The binder, an antibody Fv, covers a surface of a small CsbD-like domain-containing protein where helices meet the loops at both ends of the chain. Hydrophobic side chains lie there among charged ones, many of them acidic. Every structure and binding change here comes from computation, with nothing measured at the bench.

Target: MDYLRIKGNWNELKGRAKQEWADLTDDDLLYEEGREDELLGRIQTRTGRTRDEIRDWFDRQLDML

Starting design: VH: EVQLQQSGAELVKPGSSVKISCKTSGDTFTNYRMNWVKQSHGKSLEWIGNIFSLFDYARYNQKFKGKATLTVDKSSSTAYIQLNSLTSEDSAVYYCARKPIGRKTLRAYAFDYWGQGTTLTVSS VL: DIVMTQSPASLSASVGDTVTITCRASEFIRNSLTWYQQKQGGSPQLLVYAASNLADAVPSRFSGSGSGTQFSLKINRLQPEDFGTYYCQHVSYSSSAFGGGTKLEIK

Co-folded model of the target and the binder:
């Protein structure tokens, strides 16, 4: 059974994040399993959004994959 | 095989707190949302909330805000529900159940695997 | 919030009967409707997903149908192992609603 895998879909999510927050770079959006908190921190620093706003955004985007 | 193993039954006094665990195996923990469901004796299933394990982000049924707190530990592939200020109304079986992320696969519309349930009894 | 209305609340039937359980959503949910079976002493088990797709190892005497707001679960040639409680559910990434359940008792 072929469920959606986050790692295999990260390029799509990264592209959506750049569209949502134009100041994000590829380095800001580097994804590494187990370092998701560091990823959220980089996005927060670049965008000025709260961590919960960023989490909510990703949660909604993952539903739309 | 995918398995969700919950911690054992709890007998607790009113006013206390309890933390129930749900350990998963057989698939990647961060590819799922973990849901928690309450079933009081002889009654229907009530959705408590879910947690998106990748970013540790919880959503709650309004009825359970302030009562329940959902957390995860990604390193051990374990989800938790903490229940506070317990009363006899909190006596129930509590289930964890996972839901796949996304909506392109039809099975993402379902809780595909459930834990065995944890019986919580709150008595004086 | 979406409300799922399930009927009947209880049902008695004989082995060999055909029974139908219904579930209505308070708003359009397309085919996002799931059925579970819960036997006494056990956890709910996935029976039908996306309105009409049987889960693995579910006997073909079970079938789900419907879309939009009206859904049904049909059990043909009812067997002794089919008694228990059946639940419908709508779920999204942010919320879930269960029907009230249908307790199926074998006469």
């Amino acid at each position: 059974m072929d469920y959606l895998r986050i790692k295999g879909n990260w390029n799509e999510l990264k592209g959506r994040a750049k569209q949502e927050w134009a100041d994000l770079t590829d380095d800001d959006l580097l994804y590494e399993e187990g370092r998701e908190d560091e990823l959220l921190g980089r996005i927060q620093t670049r965008t000025g959004r709260t961590r919960d706003e960023i989490r909510d955004w990703f949660d909604r985007q993952l539903d739309m994959l | 095989e995918v398995q969700l193993q919950q911690s054992g039954a709890e007998l607790v006094k009113p006013g206390s707190s309890v933390k129930i665990s749900c350990k998963t195996s057989g698939d990647t923990f961060t590819n799922y949302r973990m849901n928690w469901v309450k079933q009081s004796h002889g009654k229907s299933l009530e959705w408590i909330g879910n947690i998106f394990s990748l970013f540790d982000y919880a959503r709650y049924n309004q009825k359970f805000k302030g009562k329940a707190t959902l957390t995860v530990d990604k390193s051990s592939s374990t989800a938790y529900i903490q229940l506070n200020s317990l009363t006899s109304e909190d006596s129930a079986v509590y289930y964890c159940a996972r839901k796949p992320i996304g909506r392109k696969t039809l099975r993402a519309y379902a809780f595909d695997y459930w834990g065995q349930g944890t019986t919580l009894t709150v008595s004086s | 919030d979406i409300v799922m209305t399930q009927s009947p609340a209880s049902l008695s039937a004989s082995v060999g009967d055909t029974v139908t359980i219904t579930c209505r959503a308070s708003e359009f949910i397309r085919n996002s409707l799931t059925w579970y079976q819960q036997k006494q002493g056990g956890s709910p088990q996935l029976l039908v997903y996306a309105a009409s797709n049987l889960a693995d190892a579910v006997p073909s005497r079970f079938s789900g149908s419907g879309s939009g707001t009206q859904f049904s679960l049909k059990i043909n040639r009812l067997q002794p192992e089919d008694f228990g409680t059946y639940y419908c559910q709508h779920v999204s990434y942010s919320s879930s609603a269960f029907g009230g359940g249908t307790k199926l008792e074998i006469k």

H: and L: mark the binder's heavy and light chains, each numbered sequentially, and unprefixed residues belong to the target. Each variant is made from, and compared with, the reference: the best design so far.

## H:F55R

H:Phe55, in CDR-H2, rests against Glu36, Leu39, Leu40, Arg55 and Phe58. Does H:F55R raise, lower or preserve predicted binding? It lowers it sharply, and the complex can no longer be modelled reliably. Arginine probably suits this largely hydrophobic pocket poorly, especially beside the target's own Arg55.

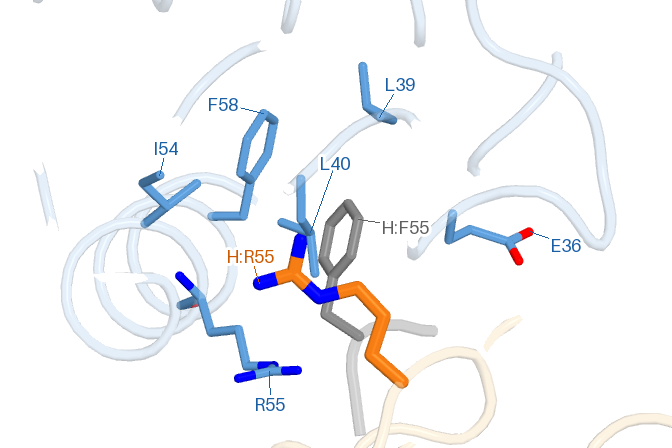
H:F55R laid onto the earlier pose near Leu39, Leu40 and Phe58, with the old side chain gray, the new one orange and target residues blue. Here and below, any dashes link polar atoms that lie close in one sampled model; the text goes by what most predictions agree on, which may be fewer bonds.

## H:D112I

H:Asp112, in CDR-H3, hydrogen-bonds to Tyr3. Does H:D112I give the target a stronger predicted partner? No, a weaker one. Isoleucine cannot make that bond and finds no lasting contact. Other contacts rearrange too, with H:Asp27 losing its salt bridge to Arg5, so the aspartate may help position the binder.

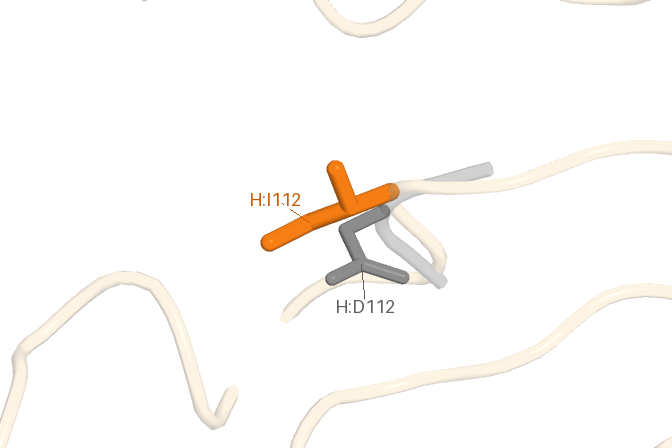
H:D112I, with the old binder laid onto the new pose and no target residue close enough to draw.

## H:K104R

H:Lys104, in CDR-H3, leans on the target's final residue, Leu65. Does H:K104R hurt or help modelled binding? Neither. Arginine keeps the contact and the charge, and an added hydrogen bond between the backbones brings no clear benefit.

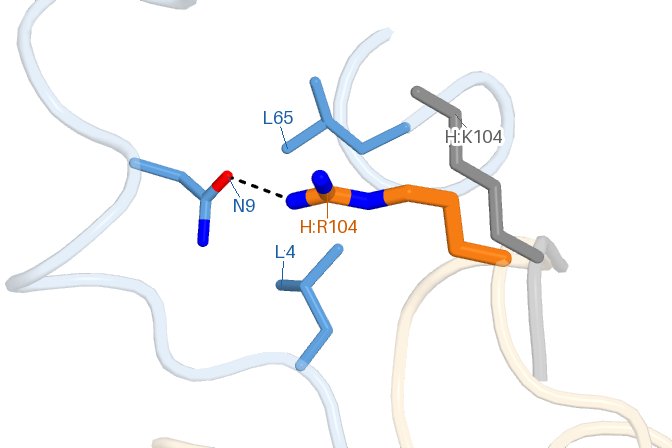
H:K104R with Leu4, Asn9 and Leu65.

## H:R59N

H:Arg59, in CDR-H2, forms salt bridges with Asp56 and Asp59. Is H:R59N predicted to be beneficial, detrimental or neutral? Detrimental. Asparagine manages a hydrogen bond to Asp59, but probably lacks the reach and charge to satisfy this acidic patch.

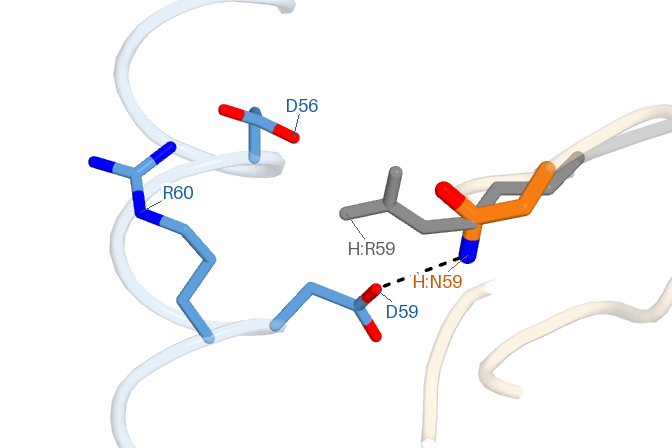
H:R59N with Asp56, Asp59 and Arg60.

## H:N31D

H:Asn31, in CDR-H1, touches Arg5 and hydrogen-bonds to the backbone of Ile6. Would the binder be expected to bind better or worse after H:N31D? Better, and this variant becomes the reference. Aspartate keeps those contacts and adds a salt bridge to Arg5. The likely advantage is a complementary charge in nearly the same shape.

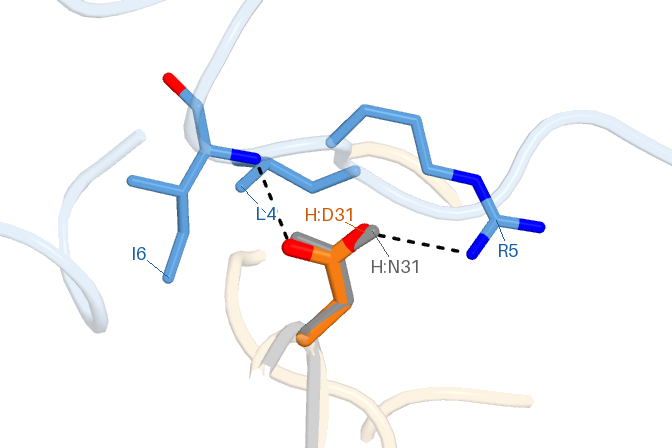
H:N31D with Leu4, Arg5 and Ile6.

## H:K104Q

Consider H:K104Q, again replacing the lysine against Leu65. What happens to predicted binding? It is preserved. Glutamine makes the same contacts that arginine did, which suggests that positive charge is dispensable here.

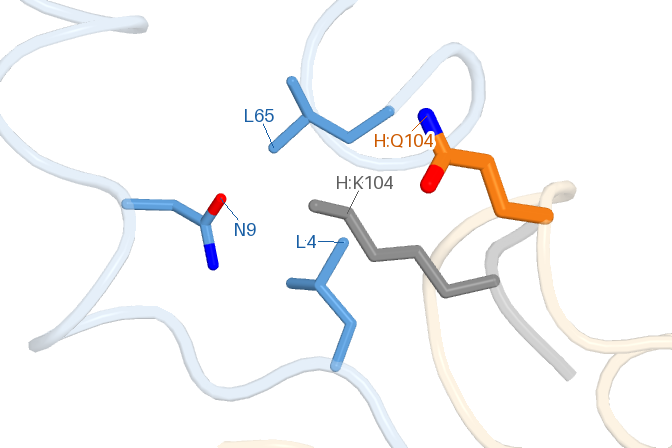
H:K104Q with Leu4, Asn9 and Leu65.

## H:R103K

H:Arg103, in CDR-H3, touches Met64 and bonds to the side chain and backbone of Asp63 and the backbone of Leu65. Does H:R103K make a stronger partner in the model? No, an equivalent one. Lysine gives up Met64 and the Asp63 backbone, but its salt bridge to Asp63 and backbone bond to Leu65 seem sufficient.

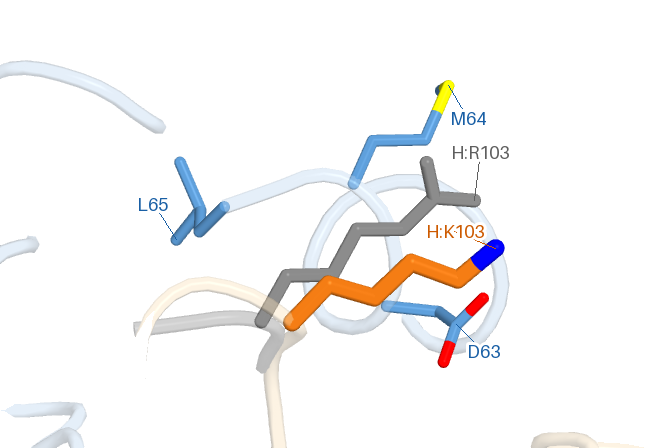
H:R103K with Asp63, Met64 and Leu65.

## H:L54P

H:Leu54, in CDR-H2, nestles against Ile6 and Glu36. Does H:L54P hurt or help predicted binding? It hurts badly, leaving the binder's placement uncertain. Proline shortens the hydrophobic side chain and constrains the backbone, which may also displace the neighboring H:Phe55.

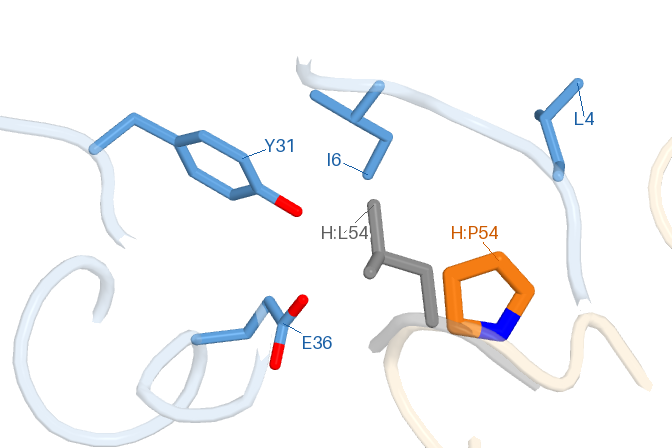
H:L54P with Leu4, Ile6, Tyr31 and Glu36.

## H:D31F

H:Asp31 pairs with Arg5 and bonds to the Ile6 backbone. Is the computed effect of H:D31F beneficial, detrimental or neutral? Strongly detrimental. Phenylalanine touches Ile6 but makes neither polar interaction. The binder shifts, with H:Phe52 and H:Leu54 leaving Ile6 and H:Pro100 leaving Tyr3. This spot apparently needs a small polar group.

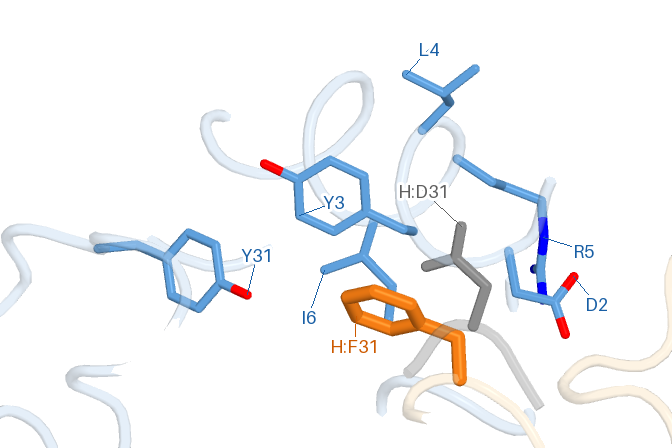
H:D31F with Tyr3, Arg5 and Ile6.

## H:T105A

H:Thr105, in CDR-H3, only grazes Met1, Asp2 and Tyr3. Is predicted binding better or worse after H:T105A? Neither, it should be similar. Alanine settles against Asp2, and the threonine's hydroxyl was probably contributing little.

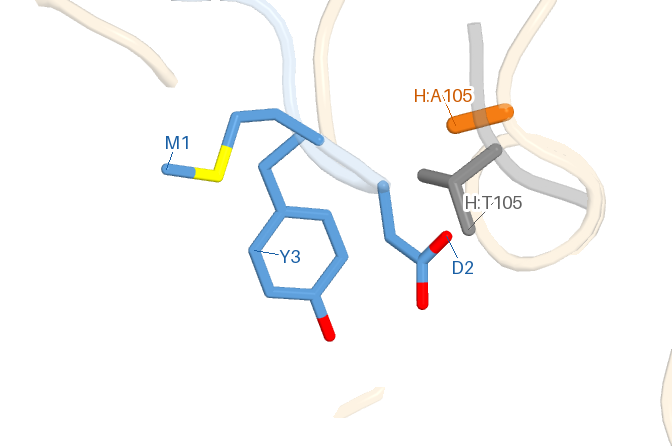
H:T105A with Met1, Asp2 and Tyr3.

## H:Y57L

H:Tyr57, in CDR-H2, lies along Asp52, Arg55, Asp56 and Asp59, hydrogen-bonding to Asp56. Does H:Y57L raise, lower or preserve modelled binding? It lowers it. Leucine retains only Arg55 and Asp59. A broad ring with a hydroxyl probably fits this charged helix face better than a purely aliphatic group.

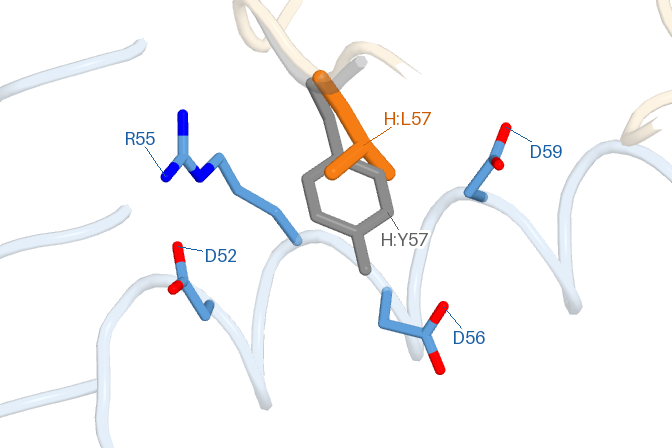
H:Y57L with Asp52, Arg55, Asp56 and Asp59.

## H:F52W

H:Phe52, in CDR-H2, contacts Ile6, Asp59 and Leu62. Does H:F52W yield a stronger predicted partner? No, a much weaker one. Tryptophan keeps those neighbors and also reaches Phe58, so the contacts alone do not explain the drop. Its larger ring may crowd the site.

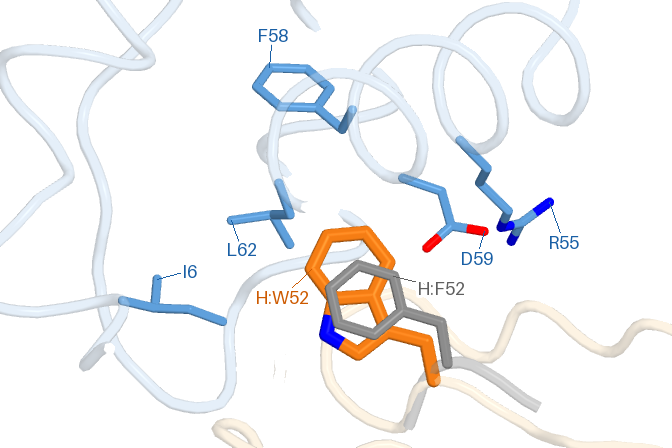
H:F52W with Ile6, Phe58, Asp59 and Leu62.

## H:I101L

H:Ile101, in CDR-H3, sits against Leu4 and Ile6. Does H:I101L hurt or help computed binding? It helps, and this becomes the reference. Leucine touches the same residues, while H:Arg103 loses its bonds to Asp63, so the contacts offer no clear explanation. Branching farther from the backbone may suit this hydrophobic patch.

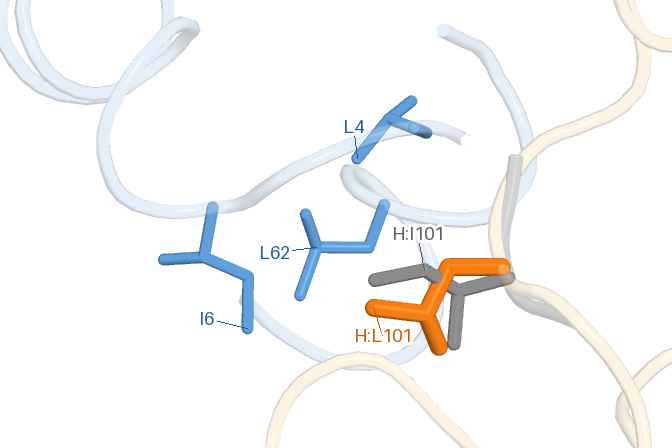
H:I101L with Leu4, Ile6 and Leu62.

## H:R59G

H:Arg59 still bridges Asp56 and Asp59. Is H:R59G predicted to be beneficial, detrimental or neutral? Severely detrimental, with no dependable model of the complex. Glycine removes the charge and even the hydrogen bonding that asparagine offered, and may loosen the backbone as well.

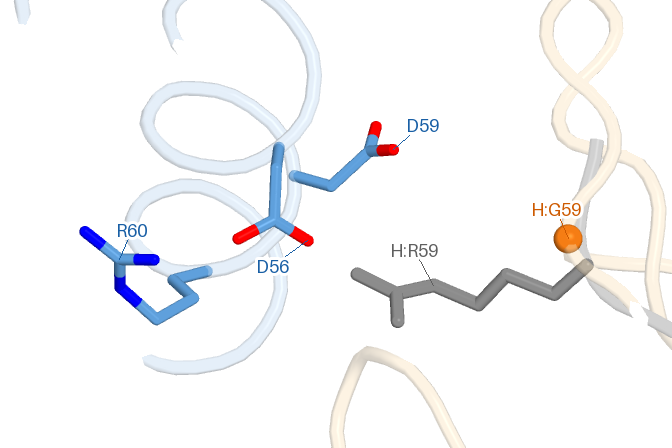
H:R59G with Asp56, Asp59 and Arg60.

## H:F52M

In the current reference, H:Phe52 touches Ile6, Phe58, Asp59 and Leu62. Should we expect better or worse binding after H:F52M? Better, and the variant is kept as the reference. Methionine contacts just Asp59 and Leu62, and H:Arg103 regains its bonds to Asp63. Together with the tryptophan result, this suggests a tight site where a slim, flexible side chain fits more easily.

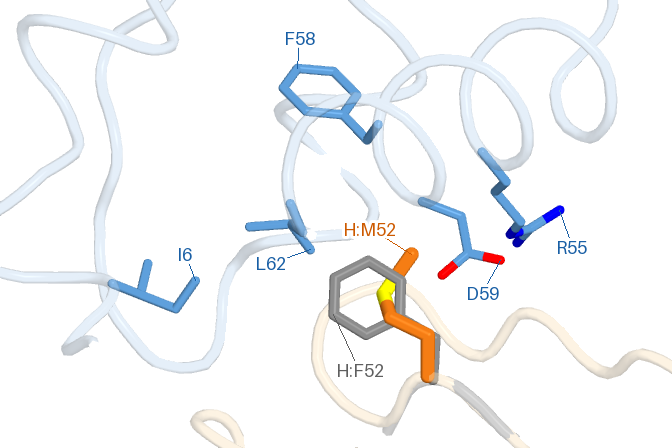
H:F52M with Ile6, Phe58, Asp59 and Leu62.

## H:A58P

H:Ala58, in CDR-H2, has no persistent contact with the target. Does H:A58P raise, lower or preserve predicted binding? It preserves it, and the reference stands. Proline also stays clear of the target, although H:Met52 now touches Phe58. The backbone apparently tolerates the constraint here.

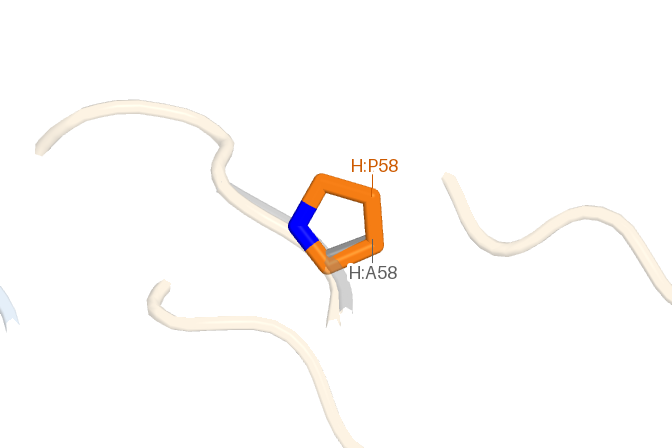
H:A58P, with no target residue close enough to draw.

## What this target wants

The best design carries H:N31D+H:F52M+H:I101L. It is predicted to bind far better than the starting design, and its interface is modelled with confidence.

Final design: VH: EVQLQQSGAELVKPGSSVKISCKTSGDTFTDYRMNWVKQSHGKSLEWIGNIMSLFDYARYNQKFKGKATLTVDKSSSTAYIQLNSLTSEDSAVYYCARKPLGRKTLRAYAFDYWGQGTTLTVSS VL: DIVMTQSPASLSASVGDTVTITCRASEFIRNSLTWYQQKQGGSPQLLVYAASNLADAVPSRFSGSGSGTQFSLKINRLQPEDFGTYYCQHVSYSSSAFGGGTKLEIK

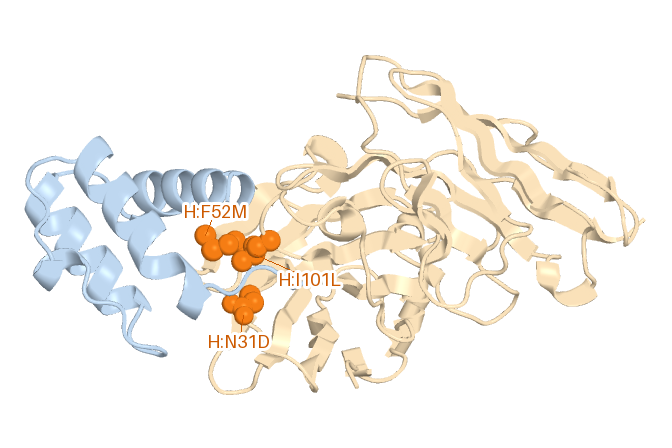
The final complex, with the target pale blue, the binder pale orange and side chains that differ from the start as orange spheres.

The predictions favor a hydrophobic center of carefully sized side chains: H:Phe55 against Leu39, Leu40 and Phe58, H:Leu54 against Ile6, H:Leu101 against Leu4, Ile6 and Leu62, and a flexible H:Met52 beside Leu62.

Around that center, they favor matched polar partners. H:Asp31 pairs with Arg5, H:Arg59 with Asp56 and Asp59, H:Tyr57 with Asp56, and H:Asp112 with Tyr3. H:Arg33, H:Lys74 and L:Tyr93 also contact the target, but their importance is untested. Positions H:58, H:103, H:104 and H:105 tolerate the replacements tried.

The predictions argue against arginine in the H:55 pocket, proline at H:54, bulky rings such as tryptophan at H:52 or phenylalanine at H:31, and stripping the charge or hydrogen-bonding group from H:57, H:59 or H:112.